The target was the thiamine S protein from Methanomicrobiaceae: MRIKIKFYARFQEYFGSEIIKEIDNNSTDTLKSIAKSVTEDNPEGQAFIFDDAGNFYDYVILMKNGERIYSDDADEISAEDGDEIRIFPPVSGG

The starting design was a 64-residue minibinder: SMSLFEQRLERAADLVVAEMQRRGHAAGAFPDDENVQIIVDGRVFTFTKDEAMDYDYVIKKLLQ

In silico complex, binder last:
Amino acid sequence: MRIKIKFYARFQEYFGSEIIKEIDNNSTDTLKSIAKSVTEDNPEGQAFIFDDAGNFYDYVILMKNGERIYSDDADEISAEDGDEIRIFPPVSGG
Amino acid sequence: SMSLFEQRLERAADLVVAEMQRRGHAAGAFPDDENVQIIVDGRVFTFTKDEAMDYDYVIKKLLQ
């Protein structure tokens, strides 16, 4: 299966704007495991996305195919062929 | 160097984000190749770049 991961703003400096990940169709990979896999070659950038326990920081904004995914759910959602994952840094104000 | 269109788009997005922040929302704008993603209080809105130039339309959508 083929998954597209898009990064925004400062995350692009670490990972580029887009990564295409090809995964075995028999894979049990989750959105979290995929995001770890595509960021592992840049530990400095990865540390801005995942905490020491290996969880997404709550301030990281995740989308799958236009739907917001929260960090608590990222371990339970399996990737599907053609999925587009978007990863945003925090916003300010409020 | 940014094109004139890209400069206008950045300014238009900045004005929308500033207005949402003035209203007390956490907000940011994130252009990509074809669209502008605008995030308000964790909600993600996708606009074409042409749509994002229309301040009143964008504000109306963000407040729904």
């Amino acid at each position: 299966m083929r998954i597209k991961i898009k990064f925004y703003a400062r995350f692009q400096e670490y990972f580029g704007s887009e990564i295409i990940k090809e995964i075995d169709n028999n894979s049990t990979d989750t959105l979290k495991s995929i995001a770890k896999s595509v960021t592992e070659d840049n530990p400095e950038g990865q540390a801005f996305i995942f905490d020491d326990a290996g969880n997404f920081y709550d301030y990281v904004i995740l989308m799958k195919n236009g739907e917001r995914i929260y960090s608590d759910d990222a371990d339970e959602i399996s990737a599907e062929d053609g999925d587009e994952i978007r990863i945003f840094p925090p916003v300010s104000g409020g | 160097s940014m094109s004139l269109f890209e400069q206008r788009l950045e300014r238009a997005a900045d004005l929308v984000v500033a207005e949402m922040q003035r209203r007390g929302h956490a907000a940011g704008a994130f252009p990509d190749d074809e669209n502008v993603q605008i995030i308000v209080d964790g909600r993600v809105f996708t606009f074409t770049k042409d749509e994002a130039m229309d301040y009143d339309y964008v504000i109306k959508k963000l407040l729904q």

The site spanned a largely hydrophobic patch of the target's strands (Tyr8, Ile61, Met63, Phe88), nearby basic residues (Lys6, Arg68, Arg86) and the C-terminal tail ending at Gly94. All structures and binding changes here were predicted by computer, not measured.

## Mutant 1: Ile39Val + Val44Leu

In the binder's first strand, Ile39 packed against target Ile61, Phe88 and Val91; in its second, Val44 met target Met63. Binding was predicted to weaken. No reliable pose emerged, perhaps because resizing both side chains spoiled the hydrophobic fit.

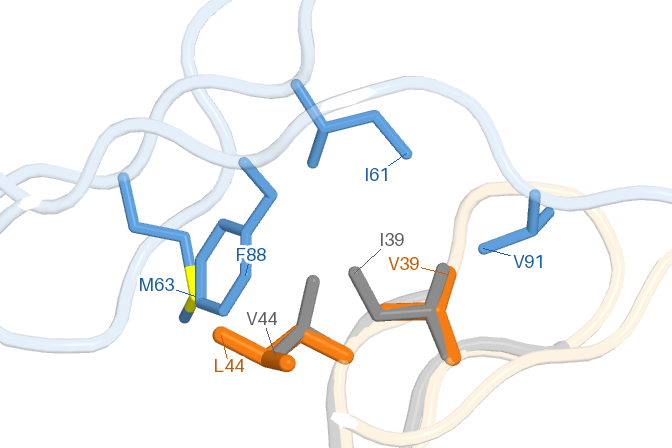
Ile39Val + Val44Leu overlaid on the earlier pose, with old side chains gray, new ones orange and target Ile61, Met63, Phe88 and Val91 blue. Each close-up shows one of several predicted models, with close polar atoms joined by dashes; some don't hold up in repeat predictions, and the text doesn't count them.

## Mutant 2: Gln21Lys + Gly28Asn + Gly42Val

Gln21, in the binder's first helix, hydrogen-bonded to the backbone of target Ser92. In the binder's loops, Gly28 grazed target Val91 and Gly42's backbone bonded to target Arg68. A predicted loss followed. Placement became uncertain, possibly because a loop needed glycine's conformational freedom.

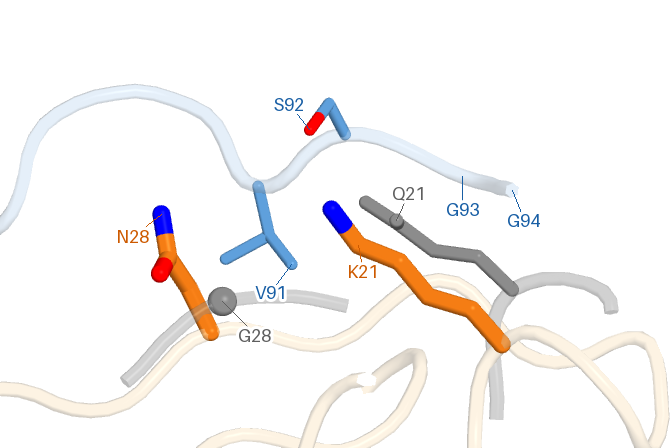
Gln21Lys and Gly28Asn near target Val91 through Gly94.

## Mutant 3: His25Tyr + Arg43Asn

Loop residue His25 shared a backbone hydrogen bond with target Gly94, while Arg43, in the second strand, had no steady partner. Predicted binding was essentially unchanged, and the starting design stayed. Tyr25 kept the bond, which needed no side-chain atoms, and Asn43 was likewise unengaged.

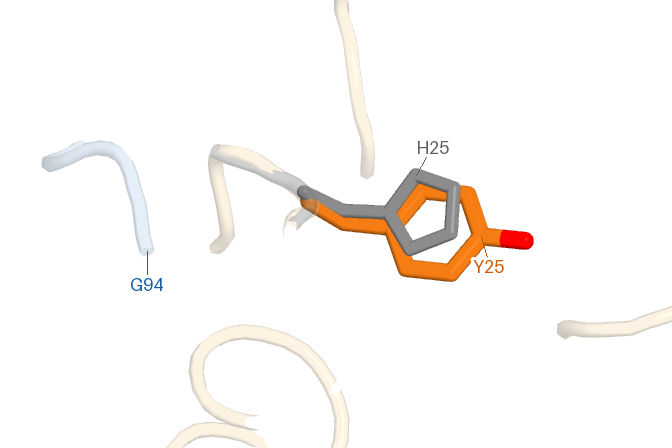
His25Tyr beside target Gly94.

## Mutant 4: Gly24Leu + Gly42Tyr

Loop residue Gly24 brushed target Gly94, and Gly42 bonded to target Arg68. The predicted loss was large. The binder had no dependable pose; bulky replacements for these glycines may have distorted the loops.

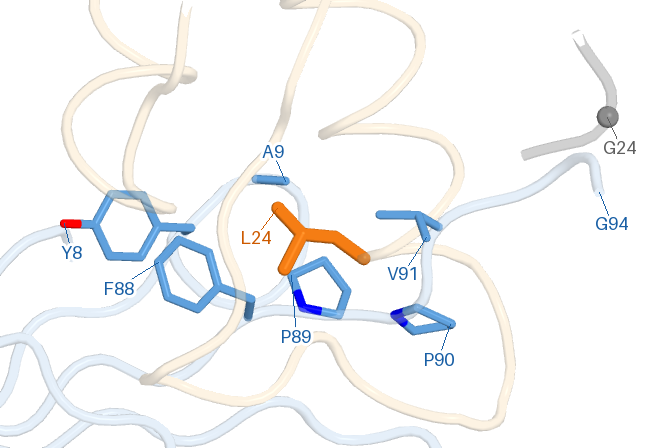
Gly24Leu overlaid on the earlier pose, with target Tyr8, Phe88, Val91 and Gly94.

## Mutant 5: Gln37Met + Val44Ala

Gln37, in the first strand, lay against target Tyr8 and Phe88, and Val44 against target Met63. Predicted binding held level, so neither substitution was kept. Met37 packed on target Arg86 and Phe88 and Ala44 still reached Met63, suggesting an even trade.

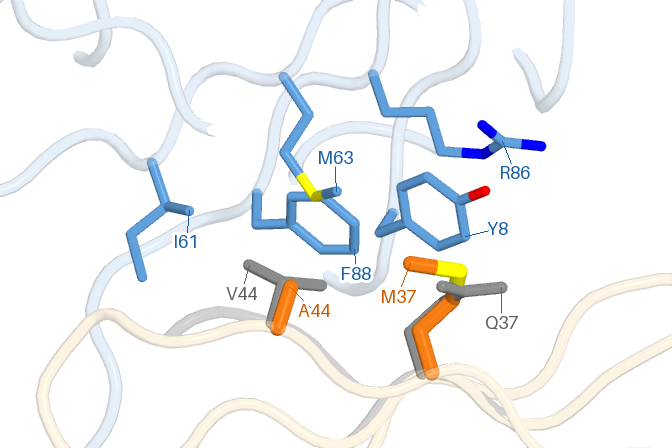
Gln37Met + Val44Ala with target Tyr8, Met63, Arg86 and Phe88.

## Mutant 6: Asp32Arg + Ile39Val

Loop residue Asp32 packed against and hydrogen-bonded to target Tyr8, while Ile39 sat on the hydrophobic patch. The pair brought a large predicted loss. No pose was trustworthy. Arginine may have been repelled by the target's basic residues, though Ile39Val had also accompanied an earlier loss.

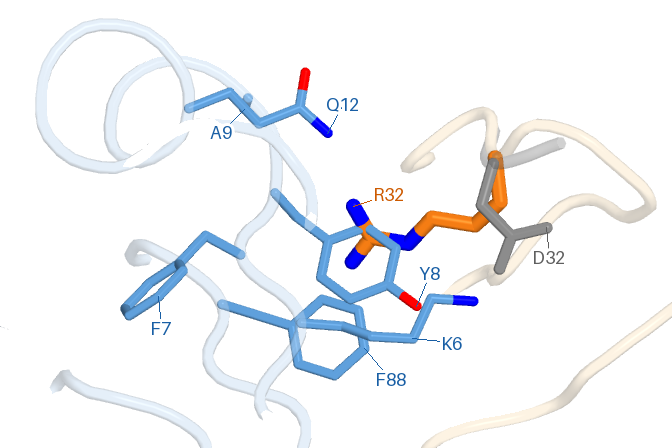
Asp32Arg overlaid on the earlier pose, near target Lys6, Tyr8 and Phe88.

## Mutant 7: Ala27Gly + Gln37Ile

Loop residue Ala27 bonded backbone to backbone with target Ser92, and Gln37 touched target Tyr8 and Phe88. This mutant gave a predicted gain and became the working design. Gly27 kept the bond, and Ile37 packed on target Met63 and Phe88, plausibly suiting them better than a polar amide. Binder Ala26, Asp33 and Val44 also gained packing on target Gly93, a salt bridge to Lys6 and packing on Arg68, respectively.

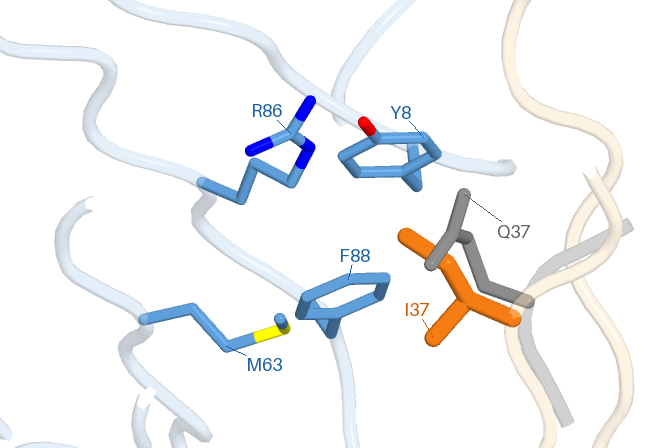
Gln37Ile with target Tyr8, Met63, Arg86 and Phe88.

## Mutant 8: Pro31Val + Gly42Ala + Thr46Ala

Pro31, in a loop, and Thr46, in the second strand, only skimmed target Tyr8 and Met63, respectively; Gly42 bonded to target Arg68. Predicted binding fell steeply. The pose was unresolved, and losing proline's rigidity or glycine's flexibility could have been responsible.

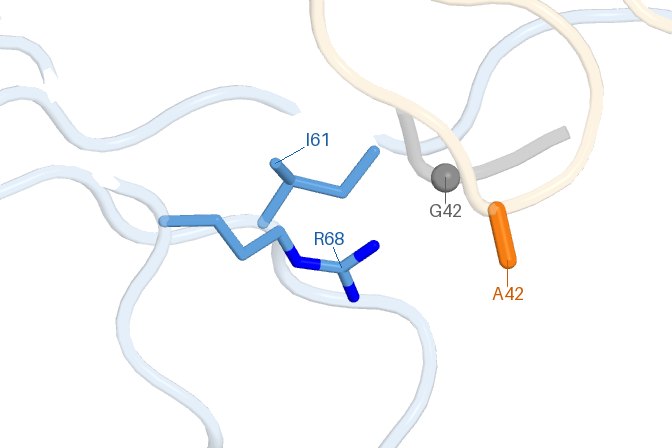
Gly42Ala near target Ile61 and Arg68.

## Mutant 9: Gln21Leu + Gly28Asp

Gln21 bonded to the backbone of target Ser92, and Gly28 lightly touched target Val91. The result was a predicted loss. Asp28 packed on Val91 and bonded to Ser92, but nonpolar Leu21 merely grazed the tail. Binder His25 lost its bond to target Gly94 and Ile37 its packing on target Met63, so the new contacts apparently did not compensate.

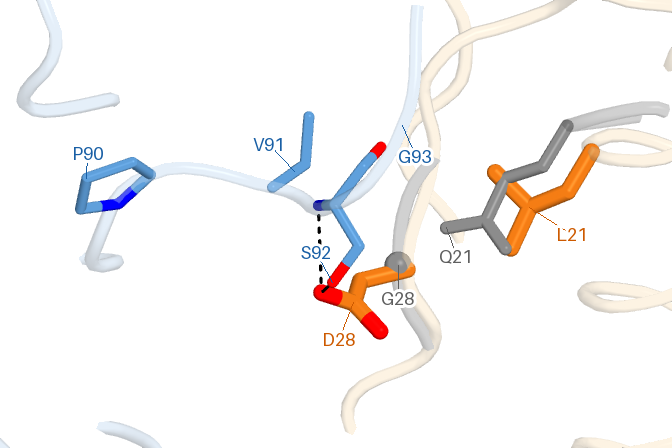
Gln21Leu + Gly28Asp along target Pro90 through Gly93.

## Mutant 10: Gly28Ala + Gly42Gln + Val44Ile

Gly28 brushed target Val91, Gly42 bonded to target Arg68, and Val44 packed on target Met63 and Arg68. Together the substitutions produced a predicted loss. Ala28 packed on Val91, Gln42 added a side-chain bond to Arg68, and Ile44 kept both partners. However, binder Gln21, His25 and Ala26 lost their hold on the target's tail, which probably mattered more.

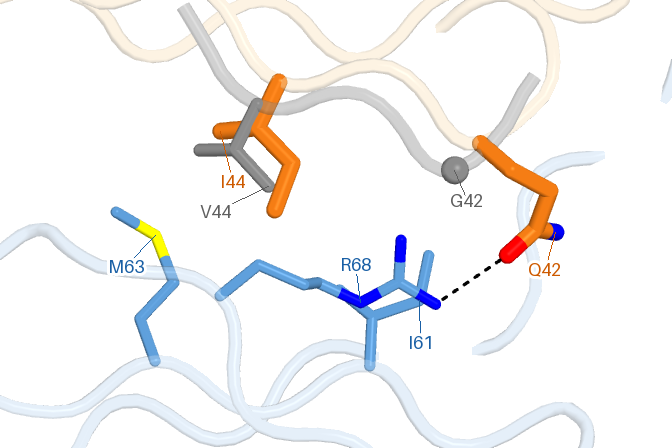
Gly42Gln and Val44Ile with target Ile61, Met63 and Arg68.

## Mutant 11: His25Phe + Ala26Lys

His25 bonded to target Gly94, and its loop neighbor Ala26 packed on target Gly93. Predicted binding declined. Phe25 had no lasting contact and Lys26 only grazed target Val91, suggesting a looser grip on the tail. Binder Ile37 traded target Met63 for Tyr8, and Asp33's salt bridge disappeared.

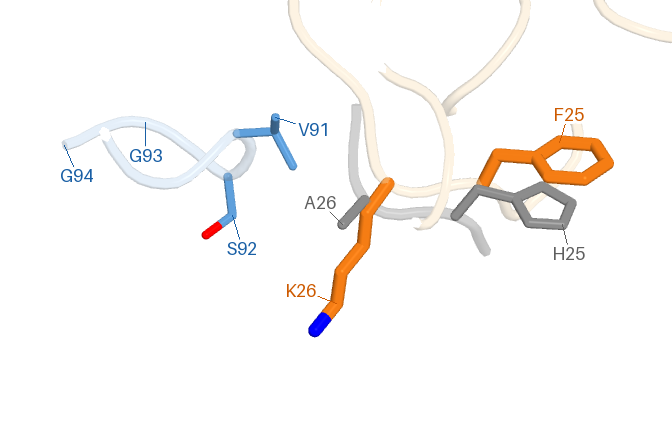
His25Phe + Ala26Lys beside target Val91 through Gly94.

## Mutant 12: Gly27Ser + Ile37Phe

Gly27 held the backbone bond to target Ser92, and Ile37 rested on target Met63 and Phe88. A predicted gain made this the working design. Ser27 preserved the bond, while Phe37 spanned target Tyr8, Met63, Arg86 and Phe88. The ring's broad coverage likely outweighed the loss of binder Ala26's packing and of salt bridges from Asp32 to target Lys6 and Arg86.

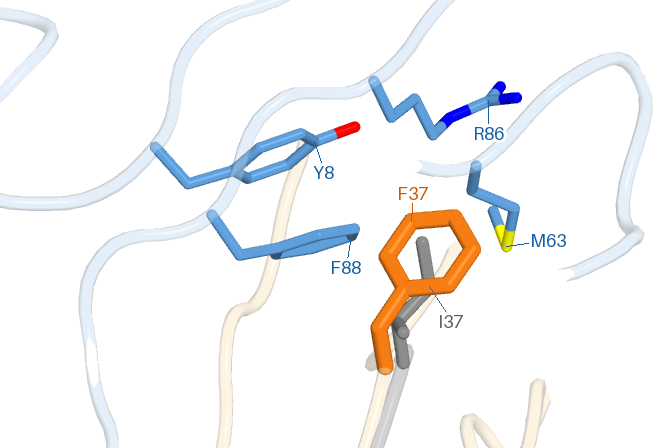
Ile37Phe among target Tyr8, Met63, Arg86 and Phe88.

## Mutant 13: Phe30Ser + Asp32Asn

Loop residue Phe30 nestled among target Tyr8, Ala9, Phe88, Pro89 and Val91, and Asp32 bonded to Tyr8. A large predicted loss resulted. No convincing pose remained, probably because small, polar serine could not fill the ring's place, although the removed charge may have contributed.

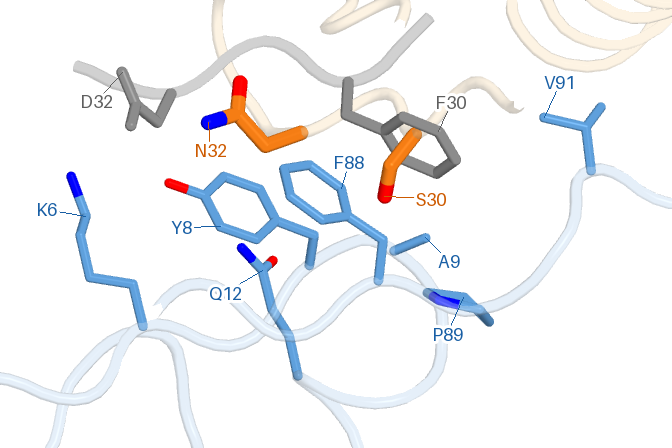
Phe30Ser + Asp32Asn near target Tyr8, Ala9, Phe88, Pro89 and Val91.

## Mutant 14: Gln21Asn + Phe30Asp + Ile39Met

Gln21 bonded to target Ser92, while Phe30 and Ile39 both packed on target Phe88 and Val91. Predicted binding dropped sharply. The binder could not be placed reliably; a charge in Phe30's nonpolar pocket was the likeliest cause.

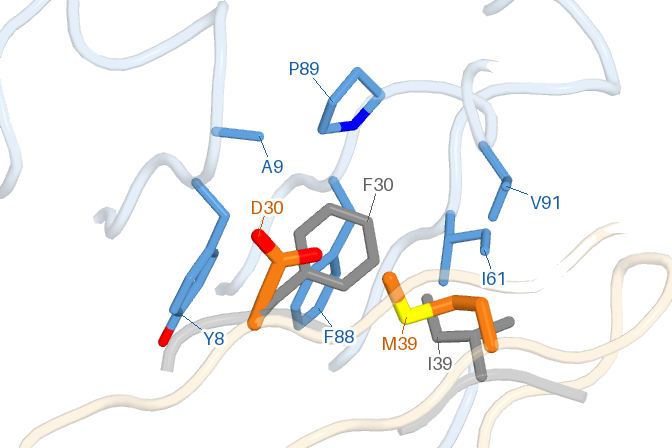
Phe30Asp and Ile39Met with target Tyr8, Ile61, Phe88 and Val91.

## Mutant 15: Phe30Ala + Ile39Tyr

Phe30 filled the pocket beside target Tyr8, and Ile39 covered target Ile61, Phe88 and Val91. The predicted loss was severe. With the pose in doubt, a cavity at 30 and crowding at 39 were both plausible explanations.

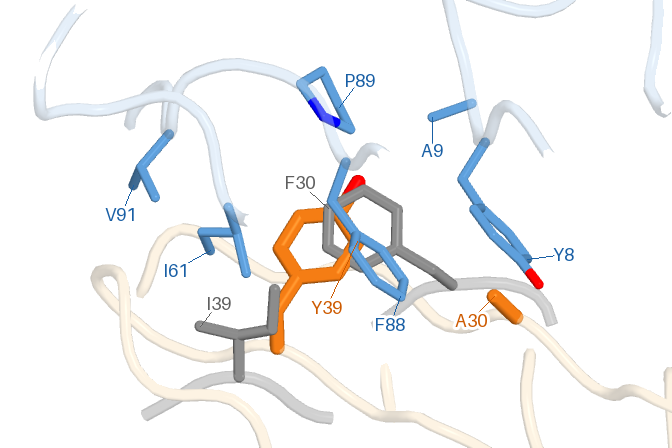
Phe30Ala + Ile39Tyr with target Tyr8, Ile61, Phe88 and Val91.

## Mutant 16: Ala26Thr + Phe30Arg

Ala26 now only skimmed the target's tail, and Phe30 occupied its pocket. This pair gave a large predicted loss. Thr26 remained peripheral. Arg30 packed on target Tyr8, Ala9 and Phe88 and bonded to Pro90's backbone, but no longer packed on Pro89 or Val91. Binder Gln21, His25 and Ser27 lost their bonds to the tail, suggesting that arginine had displaced it.

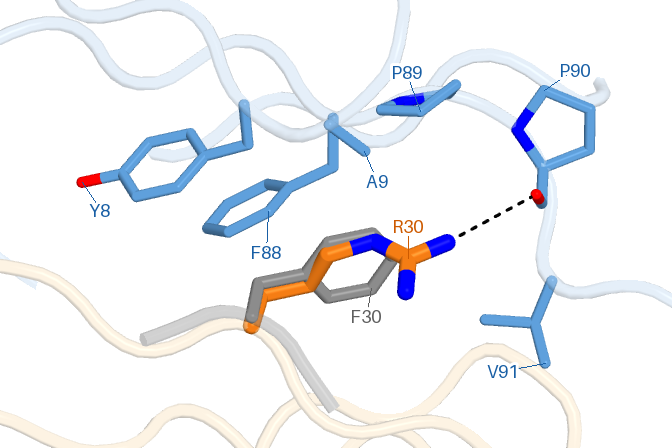
Phe30Arg with target Tyr8, Ala9 and Phe88 through Val91.

## Mutant 17: Phe37Trp + Ile39Tyr

Phe37 touched target Tyr8, Met63, Arg86 and Phe88, the last shared with Ile39. Binding was predicted to be far weaker. Trp37 retained only Arg86 and Phe88, Tyr39 only target Ile61 and Val91, and binder Phe30 lost target Ala9. The larger rings may have prevented close seating.

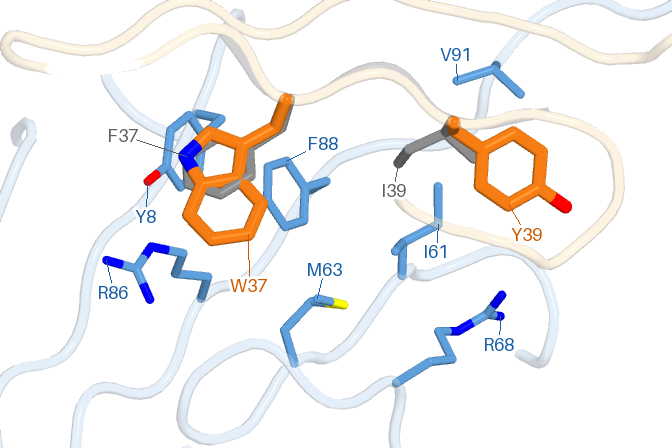
Phe37Trp + Ile39Tyr with target Tyr8, Ile61, Met63, Arg86, Phe88 and Val91.

## Mutant 18: Ala26Ser + Phe30Tyr

Ala26 grazed the target's tail, whose base packed against Phe30. The outcome was a large predicted loss. Ser26 stayed peripheral, while Tyr30 kept phenylalanine's partners and bonded to the backbone of target Pro89. Binder Gln21 gained packing on target Gly94, but Ser27 lost its bond to target Ser92. The hydroxyl may have shifted the tail, though the contacts hardly explained so large a drop.

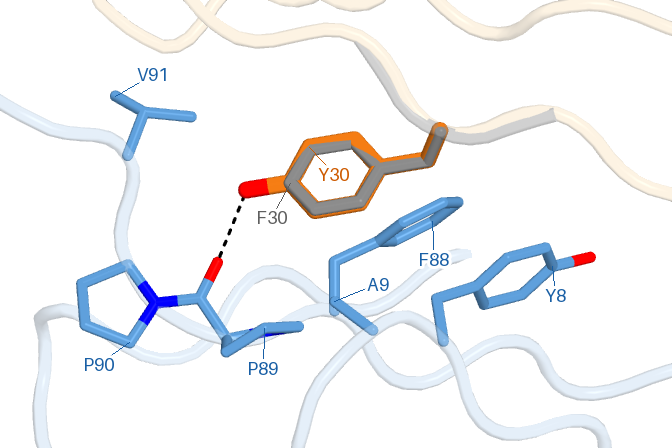
Phe30Tyr with target Tyr8, Ala9 and Phe88 through Val91.

## Mutant 19: Gln21Lys + Ala26Phe + Ile39Pro

Gln21 bonded to target Ser92, Ala26 brushed the tail, and Ile39 packed on target Ile61, Phe88 and Val91. Predicted binding rose, and all three substitutions were kept. Lys21 bonded to Ser92 and packed on target Gly93 and Gly94, Phe26 covered Val91 through Gly93, and Pro39 retained Ile61 and Val91. Binder Gly42 gained a backbone bond to target Tyr70, while His25 lost its bond. Fuller packing along the tail probably helped, though no substitution was isolated, and Gln21Lys had also appeared in mutant 2's predicted loss.

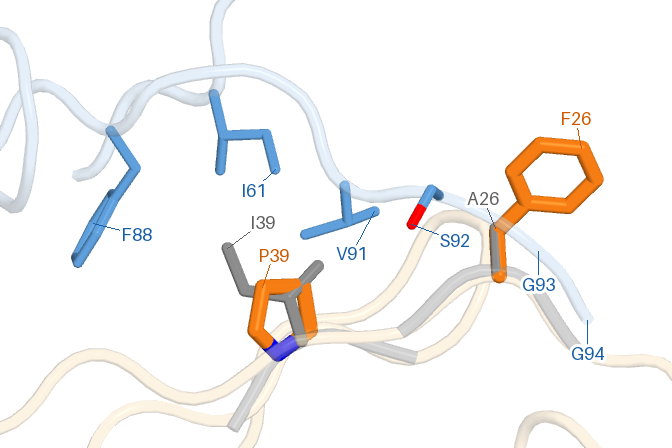
Ala26Phe and Ile39Pro with target Ile61, Phe88 and Val91 through Gly94.

## The final design

Mutant 19 was the best overall, with a confidently modelled interface and a large predicted gain over the start. It carried Gln21Lys + Ala26Phe + Ala27Ser + Gln37Phe + Ile39Pro: SMSLFEQRLERAADLVVAEMKRRGHFSGAFPDDENVFIPVDGRVFTFTKDEAMDYDYVIKKLLQ

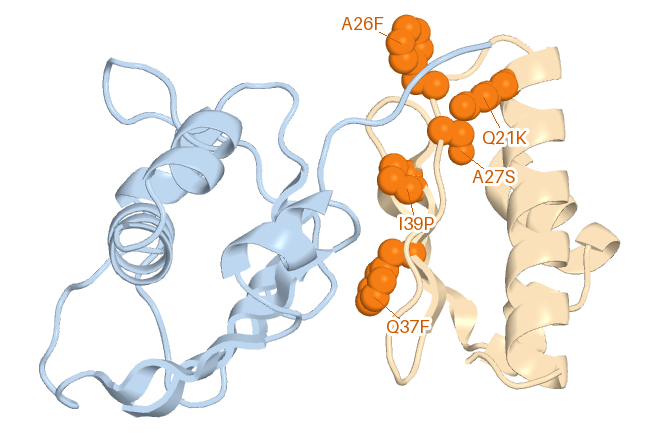
The final complex, with the target pale blue, the binder pale orange and side chains that differ from the start as orange spheres.

Because substitutions always came in groups, preferences at single positions were inferences. The predictions favored phenylalanine at binder positions 30 and 37, flanking target Tyr8 and Phe88, with Asp32 bonding to Tyr8. Compact nonpolar residues at 39 and 44 covered target Ile61 and Met63. Size alone did not explain position 39, since proline accompanied a predicted gain and valine predicted losses.

Along the target's tail, the predictions favored a long hydrogen-bond donor at binder position 21, an aromatic ring at 26 and a small residue at 27 whose backbone bonded to target Ser92. They disfavored every tested replacement of binder Phe30, even tyrosine, as well as replacing Gly28, Gly42 or Asp32 and pairing bulkier rings at 37 and 39. Above all, they favored close packing on the hydrophobic patch together with a hold on the tail, and disfavored new hydrogen bonds gained at the cost of that hold.